The target is the DHHA1 domain protein from Faecalibacterium duncaniae.

Target sequence: MEASFVAVQVGSGVNISARSLGAVNVQVIMESLGGGGHQTMAAAQLKHITPEAARARIQTAIDQYRESQKKPLSKNEPESRKKEKQG

Starting minibinder: MTIAEFYLETFKDHKEDFASTIDDPDIVVGAYIEVGEQVLELIKKLVEEEGDSEELEEIAKRLESEINDYKEKNPESYKKYKESGGKAIWIVI

Here is the predicted structure of the unmutated complex.
Amino acid sequence: MEASFVAVQVGSGVNISARSLGAVNVQVIMESLGGGGHQTMAAAQLKHITPEAARARIQTAIDQYRESQKKPLSKNEPESRKKEKQG
Amino acid sequence: MTIAEFYLETFKDHKEDFASTIDDPDIVVGAYIEVGEQVLELIKKLVEEEGDSEELEEIAKRLESEINDYKEKNPESYKKYKESGGKAIWIVI
């Protein structure tokens, strides 16, 4: 339990609000979506997108952030990547 | 901070964020209610997982009552939000 994201449909797009306790840098996550802010409070706006598609974009941004926080990328097994598991 | 406290604190913070950045008050009201129901559902799951936490059960009851009161105080805004096809999604990690 480190961060919270809310996506609200506004017009044809979605407004995203992000908050964290500090360990997750939501600024980095929201910047990858074209937004910005600070380590514990950030936002982004996605144009011409449904809330369901925005959920997927947010999850991808979160997954990429988590991957970037791992120092070694030592994935020795060829199966599906359980290292991003899991969270 | 407990998981429930985190959910409640960030829910409050998100409400303030939307109230300050969204010009349509019906969207602000609707998003608050819809996210609140999602927060409540997650807290109810924590109650089930903890099994016998009277504190978590009380938190869930108070949040549910708060959401229902908010719907009752804002019936026109909530109705307009739903009729416009409004949608809000909450994600926690």
């Amino acid at each position: 339990m480190e961060a919270s994201f809310v996506a609200v449909q506004v017009g044809s797009g979605v407004n995203i609000s992000a908050r964290s306790l500090g360990a997750v840098n939501v600024q980095v996550i929201m910047e990858s979506l074209g937004g910005g802010g600070h380590q514990t409070m950030a936002a982004a706006q996605l144009k011409h997108i449904t809330p369901e598609a925005a959920r997927a974009r947010i999850q991808t941004a979160i997954d990429q952030y988590r991957e970037s926080q791992k120092k070694p990328l030592s994935k020795n097994e060829p199966e599906s990547r359980k290292k991003e598991k899991q969270g | 901070m407990t998981i429930a406290e985190f959910y409640l604190e960030t829910f409050k913070d998100h409400k303030e964020d939307f109230a300050s950045t969204i010009d349509d008050p019906d969207i602000v009201v609707g998003a608050y209610i819809e996210v609140g129901e999602q927060v409540l559902e997650l807290i109810k799951k924590l109650v089930e997982e903890e099994g016998d936490s009277e504190e978590l059960e009380e938190i869930a009851k108070r949040l549910e009552s708060e959401i229902n009161d908010y719907k009752e105080k804002n019936p026109e805004s909530y109705k307009k939000y739903k009729e416009s096809g409004g949608k809000a999604i909450w994600i926690v990690i």

All structures and outcomes here are predicted by a model, and none comes from an experiment.

What happens when the binder takes p.Phe6Tyr/p.Asp13Glu/p.Ile22Leu/p.Ile93Phe?

Result: Predicted binding is weaker. Loop residue Leu22 loses isoleucine's packing against target Val8 and Val10, although Phe93, ending the binder's strand, reaches further to target Val24, Ile29 and Tyr65. In the first helix, Tyr6 trades some packing for hydrogen bonds and Glu13 keeps its salt bridge. No single swap can be blamed.

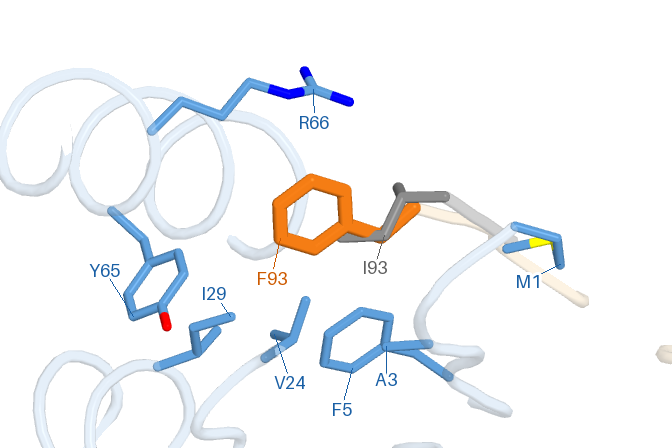
The p.Ile93Phe swap near target Phe5, Val24 and Tyr65, with the old side chain gray, the new one orange and target residues blue. Each close-up shows one of several predicted models, with close polar atoms joined by dashes; the text counts only contacts that most of the models share.

How does p.Tyr7Glu/p.His14Phe/p.Gly85Leu/p.Ala88Glu fare?

Result: The calculation strongly disfavors it. No reliable bound arrangement emerges. One suspect is the loss of first-helix His14, which hydrogen-bonds to target Ser4 and Ser17 as a phenylalanine side chain cannot, but the swaps are not separated.

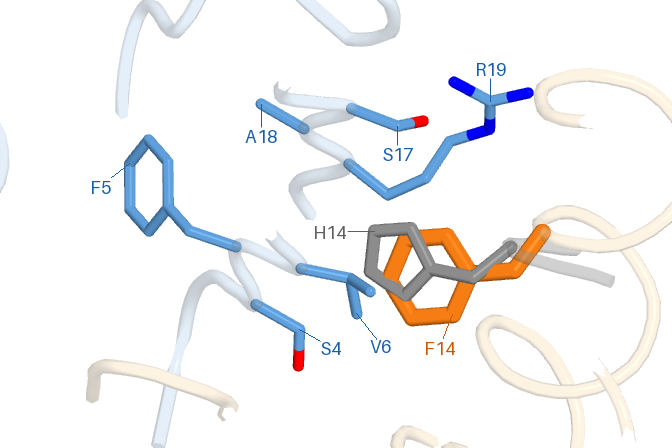
The p.His14Phe swap beside target Ser4, Val6, Ser17 and Arg19.

What if the first helix receives only p.Tyr7Gly?

Result: Predicted binding is essentially unchanged. Tyrosine rests against target Met1, while glycine makes no lasting contact, so this packing appears dispensable. The starting design remains the current lead.

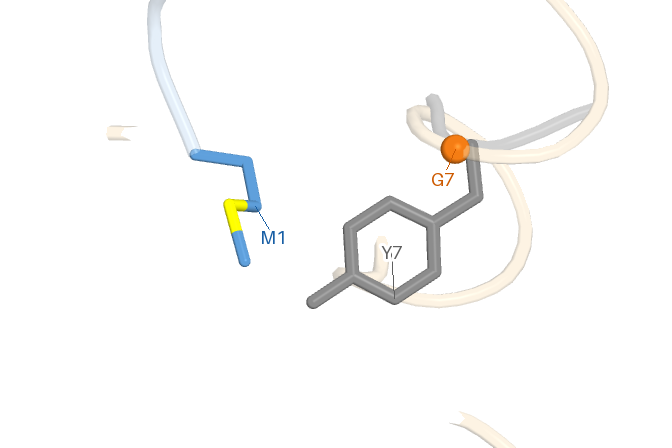
The p.Tyr7Gly swap next to target Met1.

What does p.Asp13Lys/p.Ile22Arg/p.Lys87Gln/p.Ala88Val do?

Result: It is predicted to diminish binding sharply. Lys13 replaces a salt bridge to target Arg19 with a like charge, and Arg22 abandons the hydrophobic contact with target Val8 and Val10. On the strand, Gln87 stays paired with target Gln9 and Val88 only grazes the target. Several swaps could share the cost.

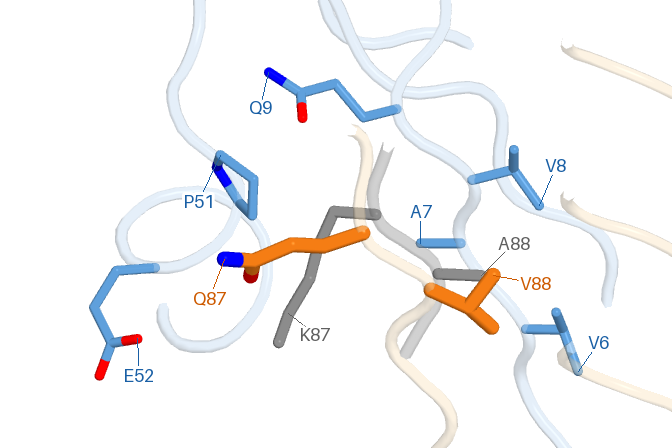
The p.Lys87Gln/p.Ala88Val swaps near target Val6, Ala7, Val8, Gln9 and Pro51.

And p.Ala88Ile by itself, on the binder's strand?

Result: Predicted binding is much weaker. Like alanine, isoleucine merely brushes target Ala7 and Val8, and now Val6 too, so the contacts do not explain the drop. Perhaps a larger side chain has too little room where the two proteins' strands meet.

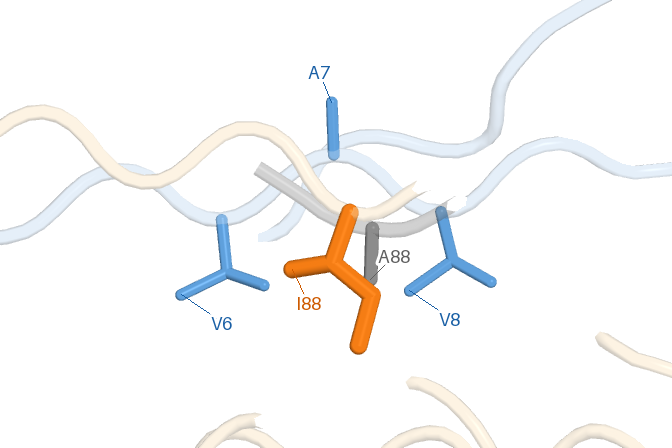
The p.Ala88Ile swap opposite target Val6, Ala7 and Val8.

What comes of p.Asp13Glu alone?

Result: The calculation has no real preference. Both acids pack against target Arg19 and form a salt bridge with it, so the extra length seems immaterial. The swap is not kept.

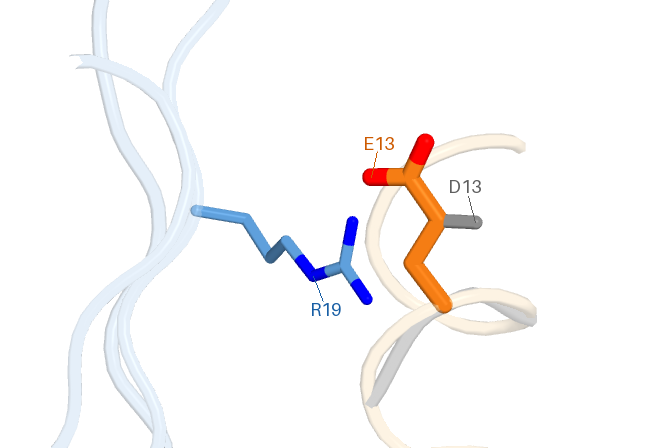
The p.Asp13Glu swap beside target Arg19.

How about p.Thr10Ser, a helical turn earlier?

Result: This swap is favored by the calculation and enters the current lead. Threonine packs against target Ser4, whereas serine hydrogen-bonds to it. Shedding the methyl group may let the hydroxyl approach this small polar partner more comfortably.

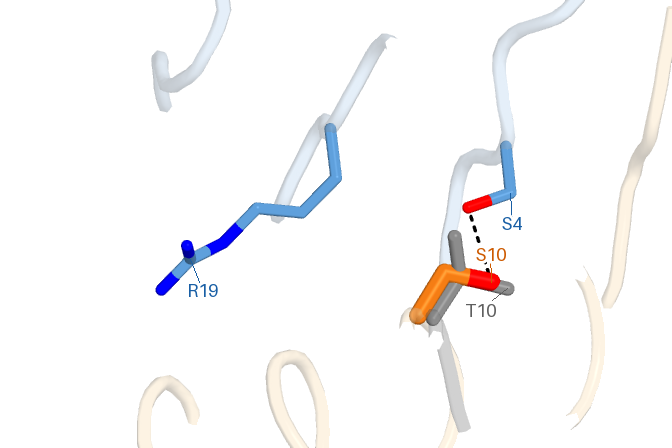
The p.Thr10Ser swap near target Ser4 and Arg19.

Where does p.Ile3Met/p.Ile22Leu/p.Ala88Leu/p.Ile93Leu take the current lead?

Result: Predicted binding falls steeply. Binder Met3 makes no stable contact, Leu22 shifts from target Val8 toward Asn15, and Leu93 loses target Arg66. The new Ser10 hydrogen bond also disappears. Leu88 does pack against target Val6, yet the outcome again fits the idea that bulk there is costly.

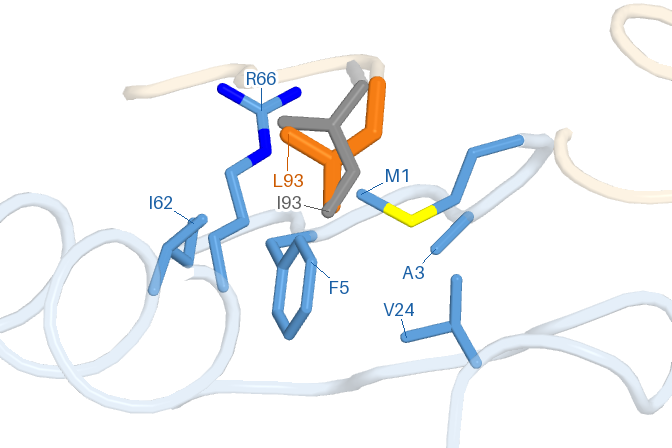
The p.Ile93Leu swap among target Ala3, Phe5, Ile62 and Arg66.

What follows from p.Ile3Glu/p.Thr21Gly/p.Glu41Ala/p.Trp90Phe?

Result: The set is predicted to boost binding, and all four swaps join the current lead. In the helices, Glu3 gains contact with target Met1, Gly21 only skims target Asn15, and position 41 stays off the interface. On the strand, Phe90 keeps target Ser4 but loses Val6. Binder Asp13 also loses its salt bridge, so the contacts offer no clear explanation.

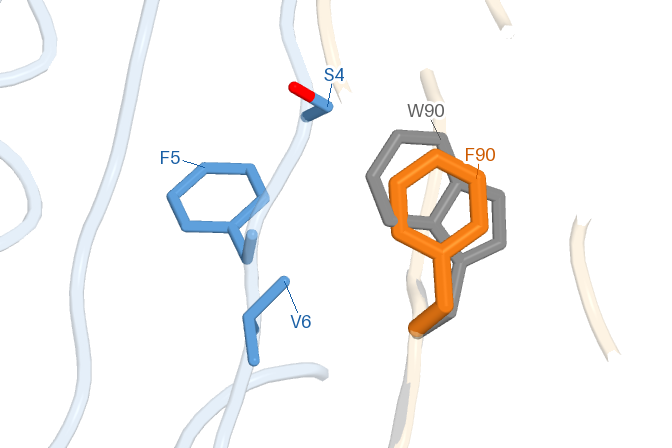
The p.Trp90Phe swap near target Ser4, Phe5 and Val6.

What is the effect of p.Val92Ala, near the strand's end?

Result: Predicted binding holds about level. Alanine touches target Met1 just as valine does, suggesting that the extra methyl groups add little. Valine stays.

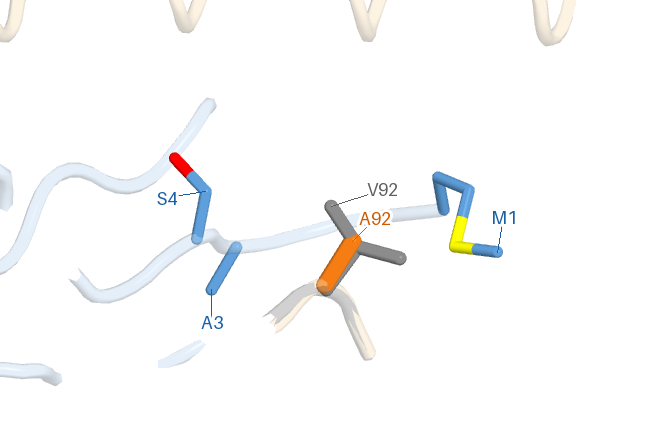
The p.Val92Ala swap near target Met1, Ala3 and Ser4.

And p.Lys87Arg, at the strand's other end?

Result: It is neither favored nor disfavored by the calculation, and lysine stays. Arginine keeps the backbone pairing with target Gln9 and the packing on Pro51, and adds a salt bridge to target Glu52. Competition from water may leave such a pair with little net value.

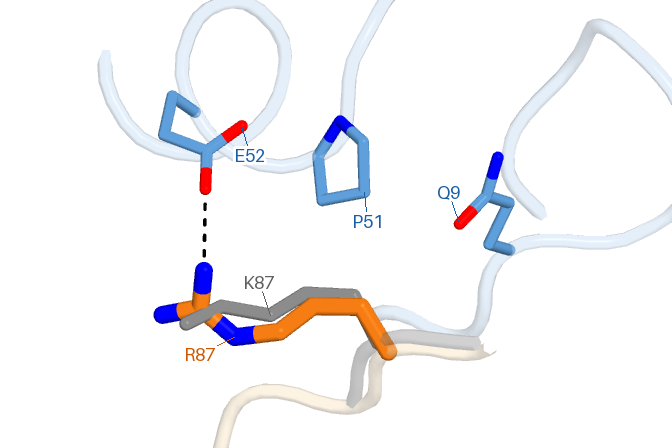
The p.Lys87Arg swap with target Gln9, Pro51 and Glu52.

How does the calculation treat p.Tyr7Ser/p.Ala31Met/p.Ala88Asp/p.Ile93Val?

Result: It is heavily disfavored. The model cannot place this binder with confidence, so explanations are tentative. Second-helix Ala31 lies against target Val8, where methionine might crowd, while Asp88 would bring a charge near hydrophobic target residues. Val93 has less bulk to offer target Phe5 and Ile62.

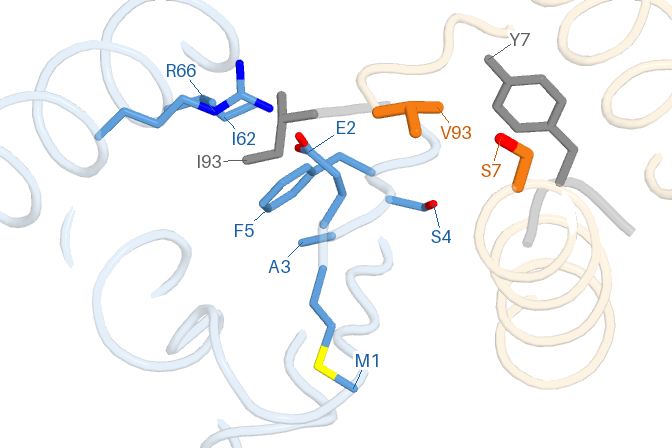
The p.Ile93Val/p.Tyr7Ser swaps with target Met1, Ala3, Phe5 and Ile62.

What about p.Phe6Trp/p.Asp13Leu/p.Gly85Ser/p.Ile91Met?

Result: Predicted binding hardly moves, and the set is not adopted. Trp6 exchanges target Ser4 for Ser20, Leu13 lies against target Arg19, and loop residue Ser85 only grazes target Gln9. Strand residue Met91 keeps its contacts and adds target Gln59. Gains and losses could be cancelling.

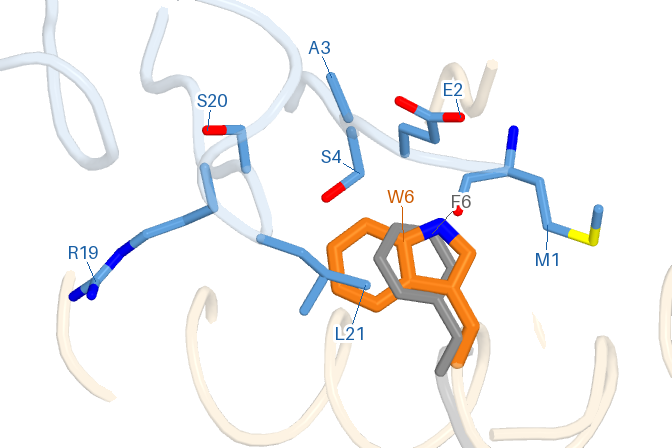
The p.Phe6Trp swap near target Met1, Ala3, Ser20 and Leu21.

What does the model make of p.Phe6Tyr/p.Asp17Glu/p.Ile27Met/p.Ala88Gln?

Result: Predicted binding is far weaker. No dependable complex is found. The swaps alter residues that met target Leu21, Arg19 and Val10, and again enlarge position 88. That enlargement is a plausible cause, though this round cannot isolate it.

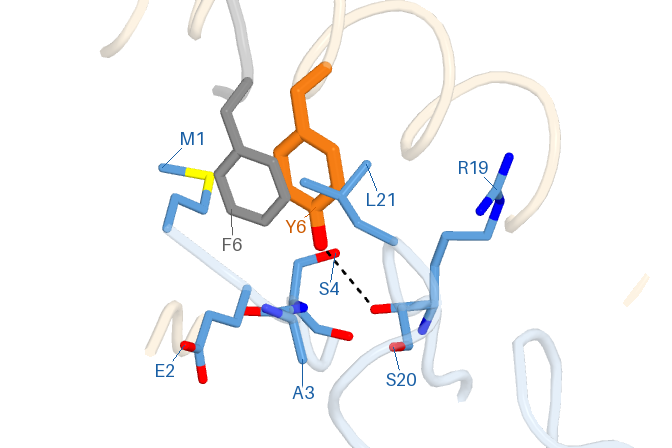
The p.Phe6Tyr swap near target Met1, Glu2, Ala3 and Leu21.

What does p.Asp13Leu do on its own?

Result: Predicted binding is stronger, and Leu13 becomes part of the current lead. Aspartate had already lost its salt bridge to target Arg19. Leucine packs against both that arginine and target Leu21, while binder Glu16 takes up a salt bridge to Arg19 and binder Glu9 reaches Leu21. The likely benefit is hydrophobic cover, with neighboring acids meeting the charge.

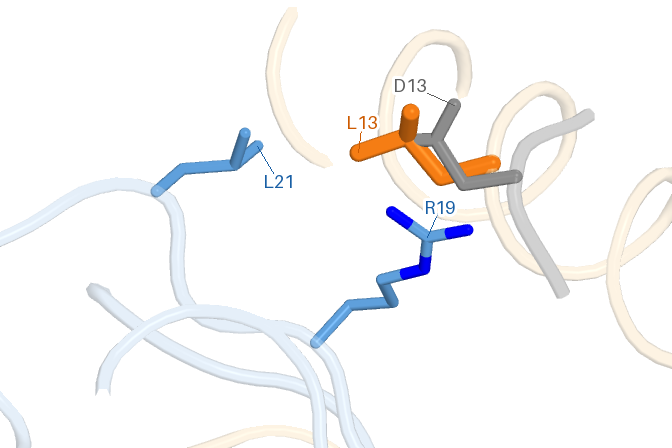
The p.Asp13Leu swap with target Arg19 and Leu21.

What if p.Phe90Trp restores the strand's original residue?

Result: The reversal is disfavored by the calculation. In this background both rings contact target Ser4 and Val6, so the contacts do not tell them apart. The smaller ring may fit better, which suggests that Phe90 contributed to the earlier four-swap gain.

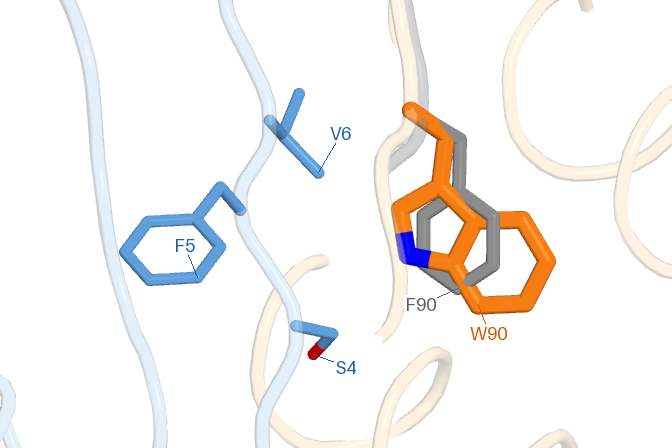
The p.Phe90Trp swap near target Ser4, Phe5 and Val6.

How does the first helix respond to p.His14Ile?

Result: The swap is predicted to diminish binding greatly. Histidine hydrogen-bonds to target Ser4 and Ser17 and nestles among Phe5, Val6, Ala18 and Arg19. Isoleucine retains only Val6. This site appears to need polar bonding as well as shape, consistent with the round that included Phe14.

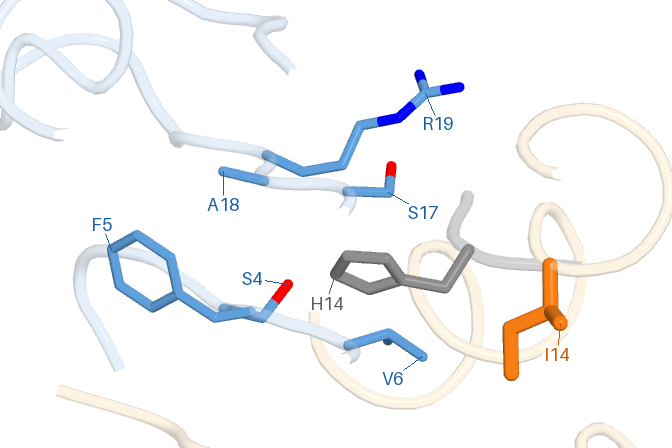
The p.His14Ile swap among target Ser4, Val6, Ser17 and Arg19.

What happens with p.Ile89Trp, in the middle of the strand?

Result: Predicted binding weakens. Tryptophan preserves the backbone pairing with target Ala7 and the packing on Pro51 and Arg55, and adds target Val14 and Ala54. The wider contact does not explain the loss, though the large ring may fit awkwardly against the target's helix.

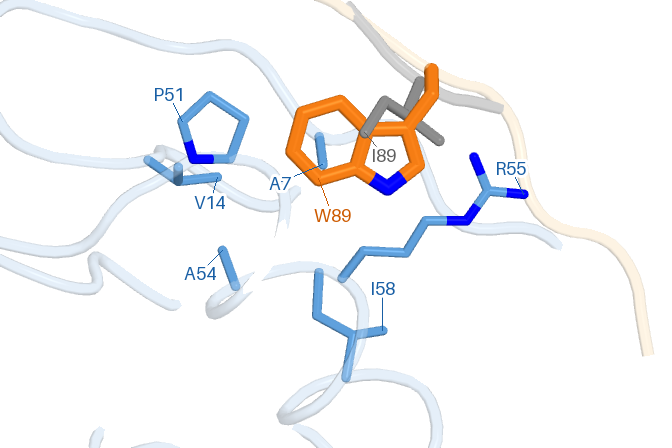
The p.Ile89Trp swap near target Ala7, Val14, Pro51, Ala54 and Arg55.

How does p.Glu9Gln/p.Asp17Glu/p.Phe18Ile/p.Ile27Met compare with the current lead?

Result: The calculation disfavors it. Gln9 lets go of target Leu21, Met27 has no lasting contact, and the salt bridge from binder Glu16 disappears. Glu17 keeps its own bridge to target Arg19, and Ile18 touches target Val8 as well as Val6. The cost cannot be assigned to one swap.

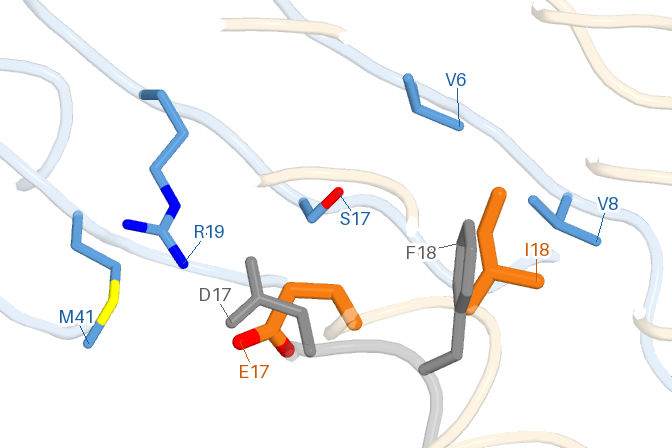
The p.Asp17Glu/p.Phe18Ile swaps near target Val6, Val8, Ser17 and Arg19.

The best design overall carries p.Ile3Glu/p.Thr10Ser/p.Asp13Leu/p.Thr21Gly/p.Glu41Ala/p.Trp90Phe. Its predicted binding is much stronger than the starting design's, and its interface is modelled with confidence.

Final sequence: MTEAEFYLESFKLHKEDFASGIDDPDIVVGAYIEVGEQVLALIKKLVEEEGDSEELEEIAKRLESEINDYKEKNPESYKKYKESGGKAIFIVI

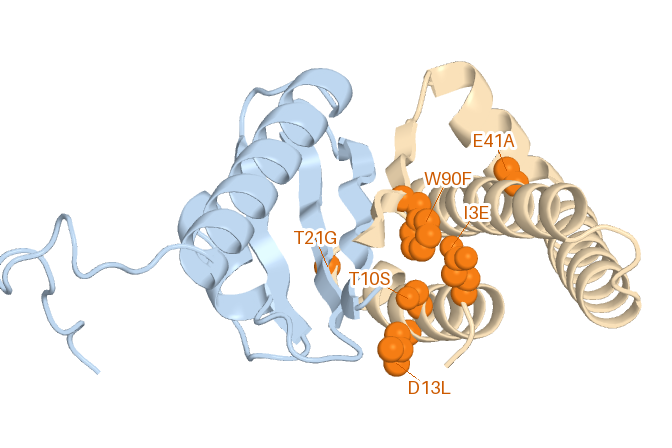
The final complex, with the target pale blue, the binder pale orange and side chains that differ from the start as orange spheres.

What, then, does this target want? The predictions favor a binder strand whose residues 87, 89, 91 and 93 pair backbone to backbone with the target's stretch from Glu2 to Gln9. Isoleucines at 89, 91 and 93 supply packing against target Pro51, Arg55, Phe5, Ile58 and Ile62. Position 90 prefers phenylalanine to tryptophan. Position 88 is best left as alanine: every design that enlarged it did far worse, though only isoleucine was tried alone.

On the binder's first helix, the predictions favor His14 for hydrogen bonds to target Ser4 and Ser17, a small hydroxyl at 10, and leucine at 13 against target Arg19 and Leu21, with acids at 16 and 17 meeting the arginine's charge. Hydrophobic binder residues 18, 22, 31 and 35 cover target Val6 and Val8, while positions 7 and 92 tolerate trimming. The changes to avoid are bulk at 88, tryptophan at 89 or 90, and a purely hydrophobic replacement for His14.